Researcher: The target is the addiction module toxin RelE from Desulfitobacteriaceae.

Target sequence: MRFYKGWNIIKIKYKNKKIQKQCTDYCLAKKDFGVQVAEKLFSLIEFINNACNLNDVAVIPTHHLHPLHGARNGEFSLDLGRRLGWRLIVIPLNDEGNKWDTNDISIIYKSTSVILVLEVSNHYE

Starting nanobody, numbered sequentially along the chain: EVQLVESGGGVVQPGGSLRLSCVASRIIPRPFAKAWYRQTPGNQRDWLATILLSGLTNYADSVKGRFTVSRDNAKNTVYLQMNSLRPEDTALYYCRDLIFDYWGQGTLVTVSS

Structure prediction before any mutation:
């Protein structure tokens, strides 16, 4: 794990101003999600900002990073607390700023340096 | 194996101060987000304060202005400075790593005259 110096770290983009505020304004996150989810959310965002790629994120078991399917193809889920039922939903972006075309998640995890944050949700699926 | 060790608890009179320490083992190699909790018998653990790697802090309303969380990254240690202690602050105090979800064993704080 290489969390030092920040060279080639993951860049986070947000789908809209609302999700951006929810992930950067702690008072709003507490109001919208409760204190436990907000603390996990802020710790996760900070972890991702210090990761070189998504593989660094994926190897931490508590994150439970995994792809979604069907109508949500190309979207990935991260846990926001064991037994809390909340998730951070993101889209890993390729070098062109688009969803990956490949189905190979190990390529996506090693090669993603930009993610798009879509939502914080307690609705799985 | 033990990943987090709390210390600094003890007996103190109302209005007194204590400083708790939480030392993280080398298995937790970065000082990512840590939080302090406390627990009274028969109750769930209550969140008190969080400190992020960036140094950003957040506090429960019940302890704002009296408790301060800080860190020493070279020692992989987080502190909880507790001032103006009250009898209702009597509890077992825990440190938690928010990335790995590790908990320490707790350190007992008793506030009584």
């Amino acid at each position: 794990m290489r969390f030092y110096k920040g060279w080639n770290i993951i860049k986070i983009k947000y789908k809209n101003k609302k999700i951006q505020k929810q992930c950067t304004d702690y008072c709003l996150a507490k109001k919208d999600f409760g204190v436990q989810v907000a603390e996990k959310l802020f710790s996760l965002i900070e972890f991702i900002n210090n990761a070189c790629n998504l593989n660094d994120v994926a190897v931490i078991p508590t994150h439970h990073l995994h792809p979604l399917h069907g109508a949500r193809n190309g979207e990935f889920s991260l846990d926001l607390g064991r037994r809390l039922g909340w998730r951070l939903i993101v889209i890993p972006l390729n070098d062109e700023g688009n969803k990956w075309d490949t189905n190979d998640i190990s390529i996506i995890y090693k090669s993603t340096s930009v993610i798009l944050v879509l939502e914080v949700s307690n609705h799985y699926e | 194996e033990v990943q987090l060790v709390e210390s600094g608890g003890g007996v103190v009179q109302p209005g007194g101060s204590l400083r708790l320490s939480c030392v993280a083992s080398r298995i937790i190699p970065r000082p990512f987000a840590k939080a302090w909790y406390r627990q009274t018998p028969g109750n769930q653990r209550d969140w008190l304060a969080t400190i992020l790697l960036s140094g950003l802090t957040n506090y429960a309303d019940s302890v704002k202005g009296r408790f301060t969380v800080s860190r020493d990254n070279a020692k992989n240690t987080v502190y909880l400075q507790m001032n103006s202690l009250r009898p209702e602050d009597t509890a077992l105090y825990y440190c938690r790593d928010l990335i790995f979800d590790y908990w320490g064993q707790g350190t007992l704080v008793t506030v009584s005259s």

Modeller: All structures and binding outcomes here are computed predictions, not measurements.

Researcher: Take binder mutations F to L at position 32, L to F at 52 and F to Y at 100. The old residues touch target F3, F47 and N50; target F42; and target I60, respectively. Is this variant a stronger or weaker binder?

Modeller: Stronger, as predicted, so it becomes the template, the design to beat. Binder F52 reaches target Y26, F42 and E46, while L32 keeps only target F47 and Y100 stays on target I60. The broader ring at 52 may help, though no mutation is isolated.

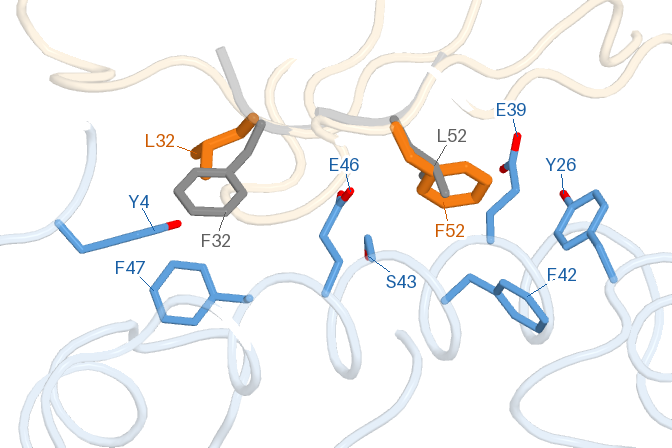
L to F at 52 and F to L at 32 near target Y26, F42 and F47, with old side chains gray, new ones orange and target residues blue. These views use one predicted model apiece and draw its polar contacts as dashes; only those that persist from model to model count as bonds in the text.

Researcher: Could R to Y at position 30, F to Y at 52 and Y to R at 100 give a tighter hold? Currently R30 meets target Y4, F52 target Y26, F42 and E46, and Y100 target I60.

Modeller: No, a far looser predicted hold. The variant finds no reliable placement, so contacts cannot identify the cause.

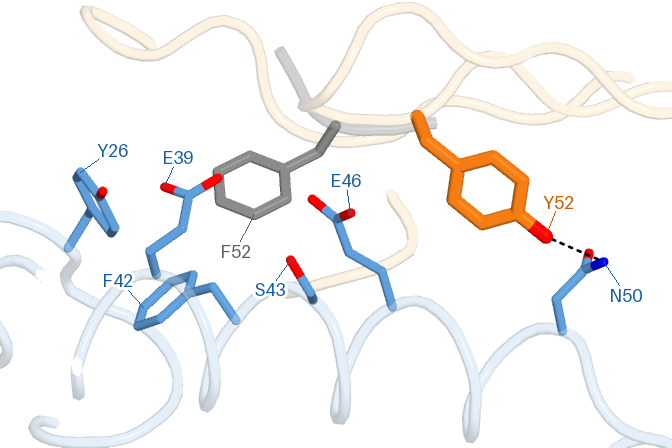
F to Y at 52 near target Y26, F42 and E46.

Researcher: What do R to M at position 30, F to K at 52 and N to M at 58 do to affinity? R30 and F52 sit as before, and N58 lies against target Y26.

Modeller: They sharply reduce predicted affinity, leaving the binding mode uncertain. Lysine may be a poor substitute for a ring among the target's aromatics, but either methionine could contribute.

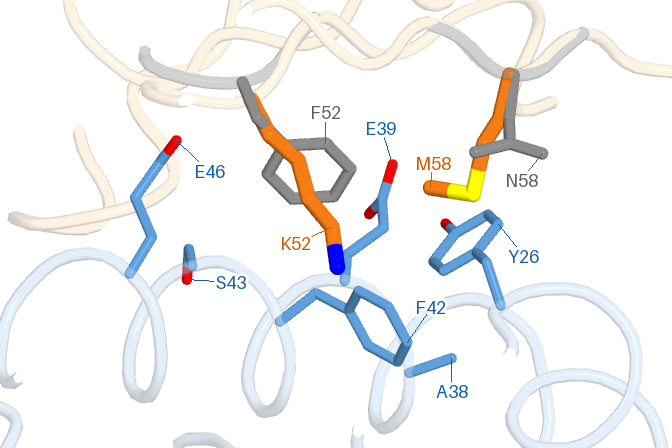
F to K at 52 and N to M at 58, overlaid on the template's pose near target Y26 and F42.

Researcher: Binder L32, in CDR1, touches target F47. What is the net effect of L to F at position 32?

Modeller: A predicted net gain, giving a new template. F32 spans target F47 and N50, and binder R30 regains a hydrogen bond to N50. The ring probably fills this spot better, which suggests the first variant's gain came from 52, 100 or both.

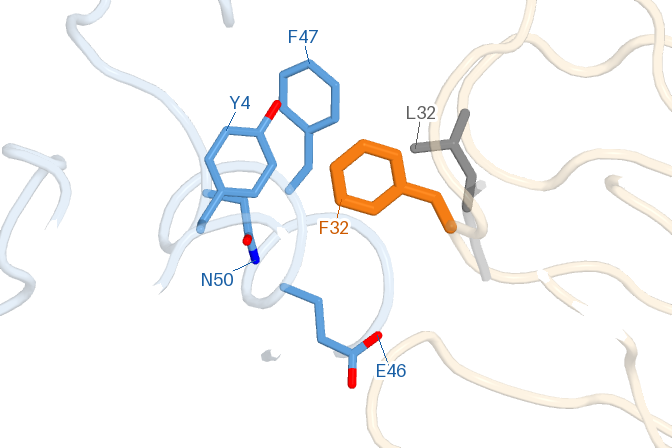
L to F at 32 near target F47 and N50.

Researcher: Binder T50 hydrogen-bonds to target E39 and rests against it. Is T to H at position 50 stronger or weaker?

Modeller: Neither, it is predicted about on par, so threonine stays. Histidine keeps that bond and reaches target Y26, but binder F52 loses Y26 and binder S54 loses a bond to target E46. The changes may cancel.

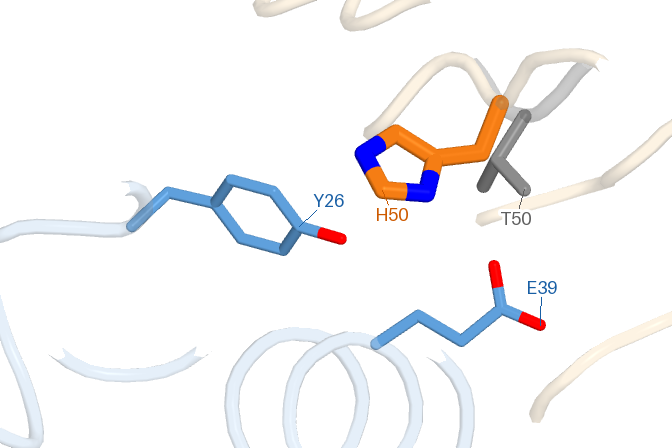
T to H at 50 near target Y26 and E39.

Researcher: Binder L53 bonds through its backbone to target E46, and Y100 covers target I60. Could L to V at position 53 with Y to I at 100 tighten the hold?

Modeller: No, the modelled hold is much looser. V53 retains the bond, but I100 leaves I60 and only grazes target T62, which binder D101 no longer touches. Losing the ring at 100 may unsettle CDR3, although valine is not cleared.

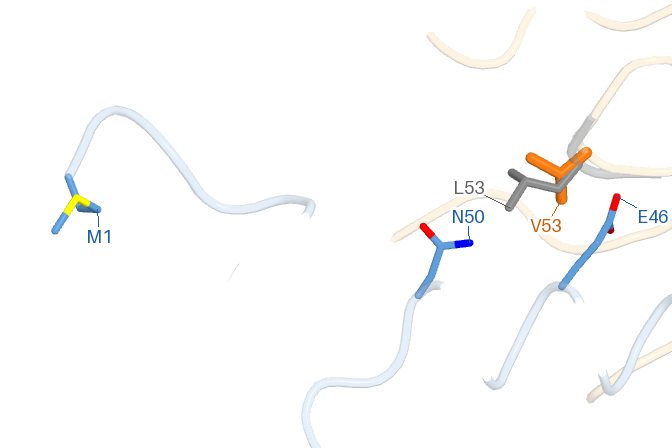
L to V at 53 near target M1, E46 and N50.

Researcher: Binder A33 just brushes target S43, and L53 has its backbone bond to target E46. What do A to L at position 33 and L to I at 53 do to affinity?

Modeller: Predicted affinity drops steeply, with no trustworthy pose. Leucine may crowd the target helix, or isoleucine's branching near the backbone may strain CDR2.

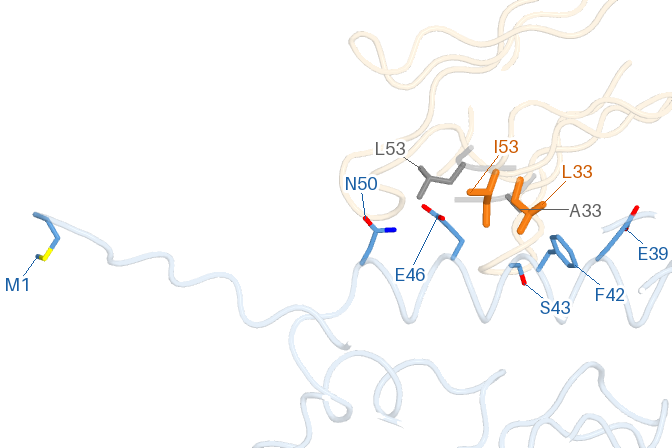
A to L at 33 and L to I at 53 near target S43 and E46.

Researcher: What is the net effect of R to W at position 30 with L to Y at 53? R30 hydrogen-bonds to target N50, and L53 to target E46.

Modeller: A net loss in predicted binding. Y53 preserves the backbone bond, while W30 gives up N50 and scarcely reaches target M1. The extra bulk seems to earn little in return.

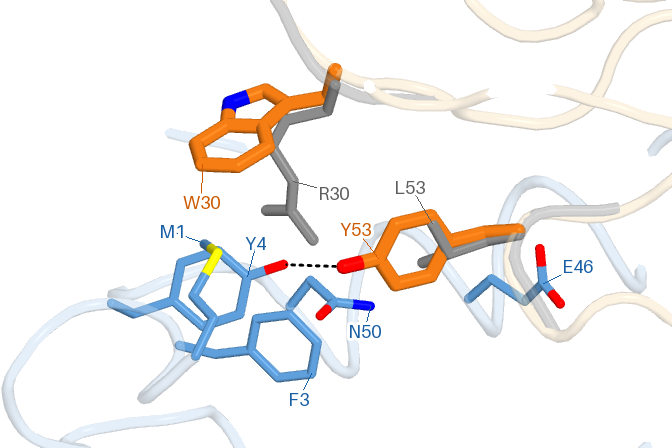
R to W at 30 and L to Y at 53 near target M1, E46 and N50.

Researcher: Is R to P at position 30 with L to R at 56 stronger or weaker? R30 bonds to target N50, and L56 leans on target Y26.

Modeller: About level in the prediction, so the template stands. P30 settles on target F3 and R56 on target Y26 and F42, perhaps offsetting lost hydrogen bonds to target N50 and E46. Arginine at 30 appears dispensable.

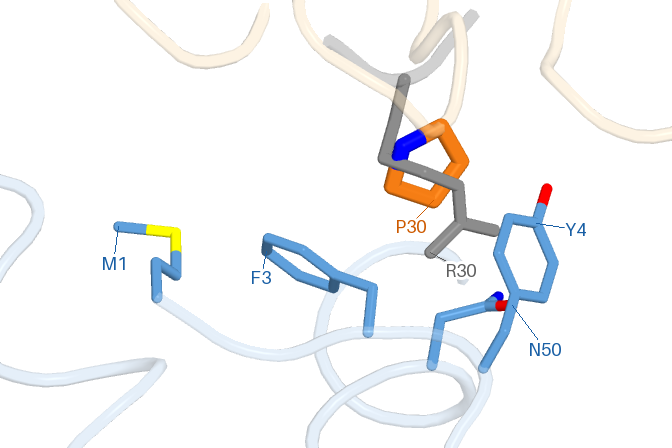
R to P at 30 near target F3 and N50.

Researcher: In CDR3, the backbone of L98 bonds to target K40. Could L to I at position 98 give a tighter hold?

Modeller: No, the predicted hold stays similar, and leucine remains. I98 keeps the bond and nestles against target E39, K40 and S43, but binder D101 loses its salt bridge to K40. Better packing seems to cost a charge pair.

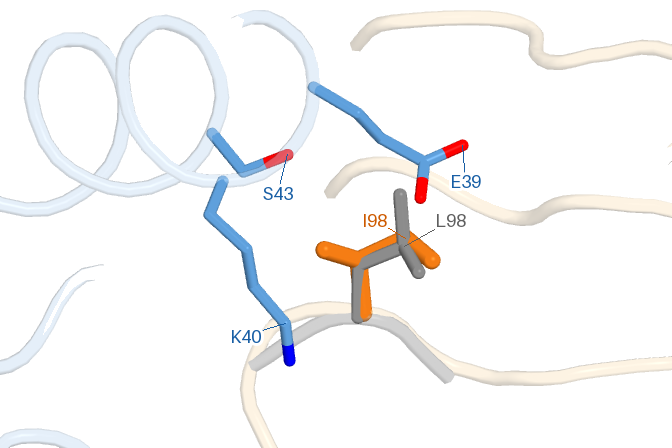
L to I at 98 near target E39, K40 and S43.

Researcher: What do R to W at position 30, A to L at 33 and S to H at 54 do to affinity? R30 bonds to target N50, A33 skims target S43, and S54 bonds to target E46 through backbone and side chain.

Modeller: They greatly reduce computed affinity, and no dependable pose emerges. All three add bulk, so crowding is plausible. Leucine at 33 is again suspect, without being isolated.

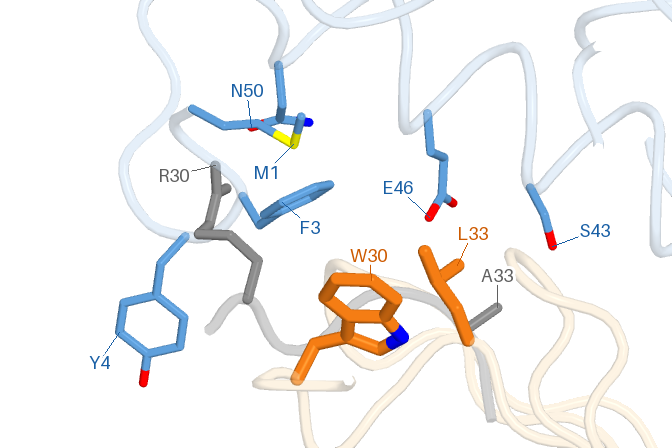
R to W at 30 and A to L at 33 near target F3, S43 and N50.

Researcher: Binder F52 covers target Y26, E39, F42 and E46, while S54 grips E46. What is the net effect of F to L at position 52 with S to K at 54?

Modeller: A large predicted loss. L52 touches only E46, and K54 keeps just the backbone bond, despite its complementary charge. Binder L56 and N58 also lose contacts with target Y26. The ring and the short hydroxyl probably help seat CDR2.

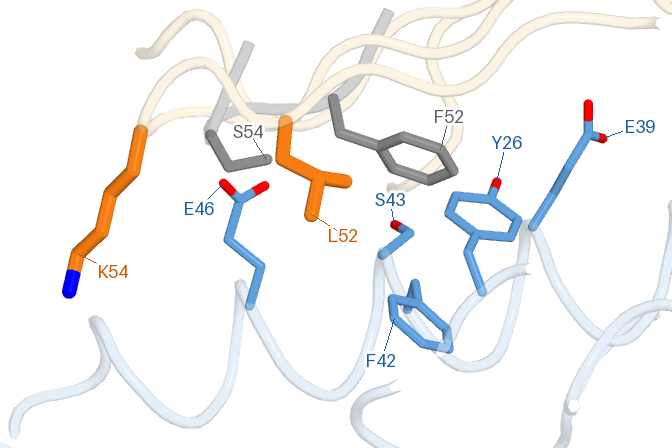
F to L at 52 and S to K at 54 near target Y26, F42 and E46.

Researcher: Is R to Y at position 30 with N to G at 58 stronger or weaker? R30 bonds to target N50, and N58 both bonds to and presses against target Y26 and K30.

Modeller: Predicted stronger, and it becomes the template. Y30 lies on target F3 and hydrogen-bonds to its backbone, and binder F32 also reaches F3. G58 hardly meets target Y26, yet binder L56 gains target F42 and binder Y37 bonds to target E39. Tyrosine may anchor CDR1 while glycine lets CDR2 settle, but their shares cannot be separated.

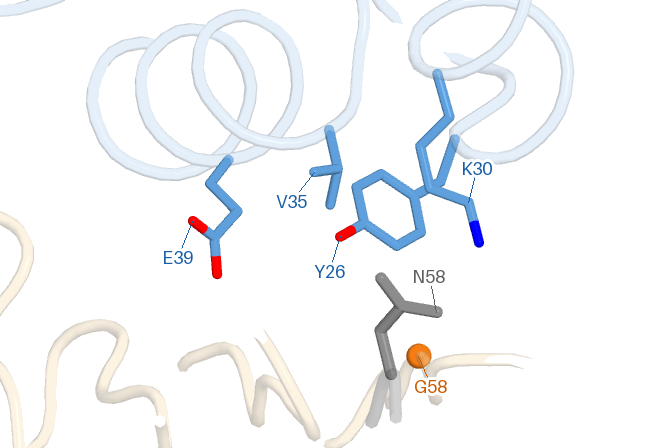
N to G at 58 near target Y26 and K30.

Researcher: Could Y to R at position 30, F to L at 52 and L to F at 53 tighten the hold? Y30 holds target F3, F52 spans target Y26, E39, F42, S43 and E46, and L53 contacts target M1 and E46.

Modeller: No, the predicted hold is far looser, without a credible placement. Removing the rings at 30 and 52 may contribute, but the starting design finds a pose without them, so F53 or the combination is also suspect.

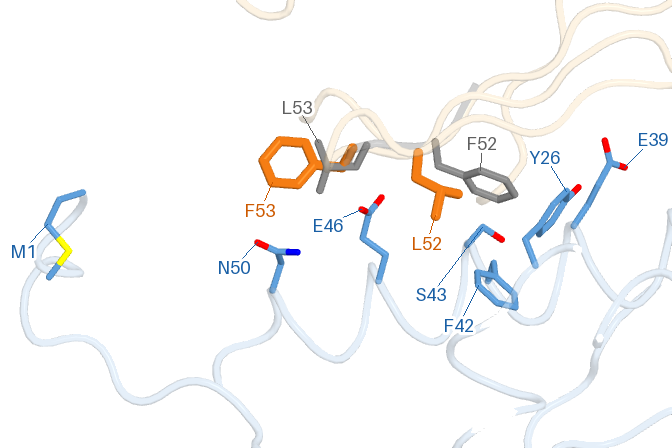
F to L at 52 and L to F at 53 near target M1, F42 and E46.

Researcher: What do F to N at position 52, L to R at 53 and R to Y at 96 do to affinity? F52 and L53 sit as just described, and R96 lies near the like charge of target K40.

Modeller: Predicted affinity falls heavily, and the pose is unresolved. Any relief of repulsion at 96 may be outweighed by making two hydrophobic CDR2 residues polar.

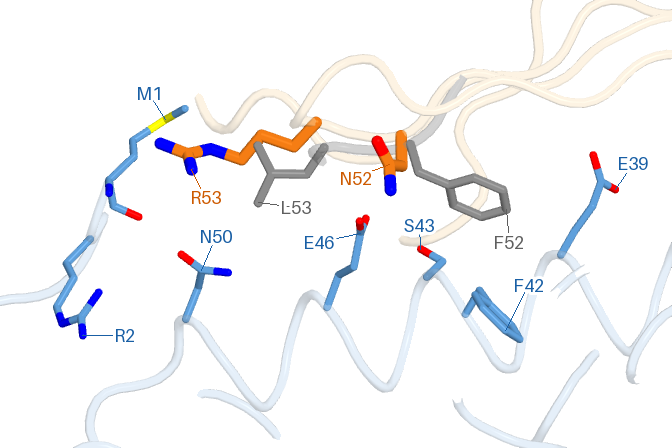
F to N at 52 and L to R at 53, overlaid on the template's pose near target M1, F42 and E46.

Researcher: What is the net effect of Y to F at position 30, A to G at 33 and S to N at 54? Y30 bonds to target F3, A33 grazes target S43, and S54 bonds to target E46.

Modeller: A large computed loss, with the binder shifting position. F30 lands on target Y26 and E39, G33's backbone bonds to target E46, and N54 only brushes target S43 and E46. The lost hydroxyls at 30 and 54 may have helped fix the original orientation.

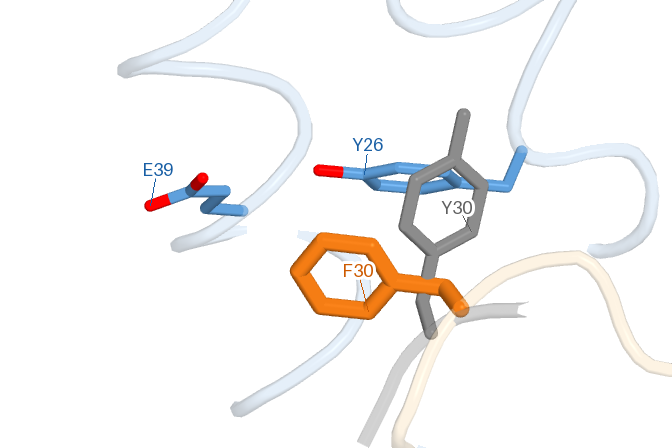
Y to F at 30 near target Y26 and E39, with the old binder overlaid on the new pose.

Researcher: Which design comes out best?

Modeller: The one carrying R to Y at position 30, L to F at 52, N to G at 58 and F to Y at 100. It is predicted to bind far better than the start, with a confidently modelled interface.

Its sequence: EVQLVESGGGVVQPGGSLRLSCVASRIIPYPFAKAWYRQTPGNQRDWLATIFLSGLTGYADSVKGRFTVSRDNAKNTVYLQMNSLRPEDTALYYCRDLIYDYWGQGTLVTVSS

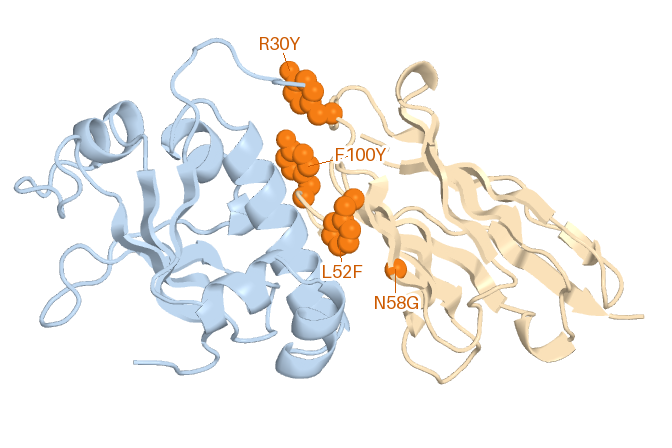
The final complex, with the target pale blue, the binder pale orange and side chains differing from the start as orange spheres.

Researcher: What does this target want from a binder?

Modeller: The predictions favor aromatic rings over its exposed hydrophobic patches: binder Y30 and F32 around target F3 and F47, F52 across target Y26 and F42, and Y100 beside I99 on target I60. Only the preference at 32 is isolated by a single mutation.

They also favor polar partners for the target's charges: binder Y37, W47 and T50 for target E39, S54 and the backbone of L53 for target E46, and D101 and the backbone of L98 for target K40. Histidine at 50 and isoleucine at 98 are tolerated, and 58 needs no side chain.

Avoid replacing the rings at 52 and 100, or changing A33, L53 or S54. Every variant doing so is predicted to bind worse, though each carries other mutations that may share the blame.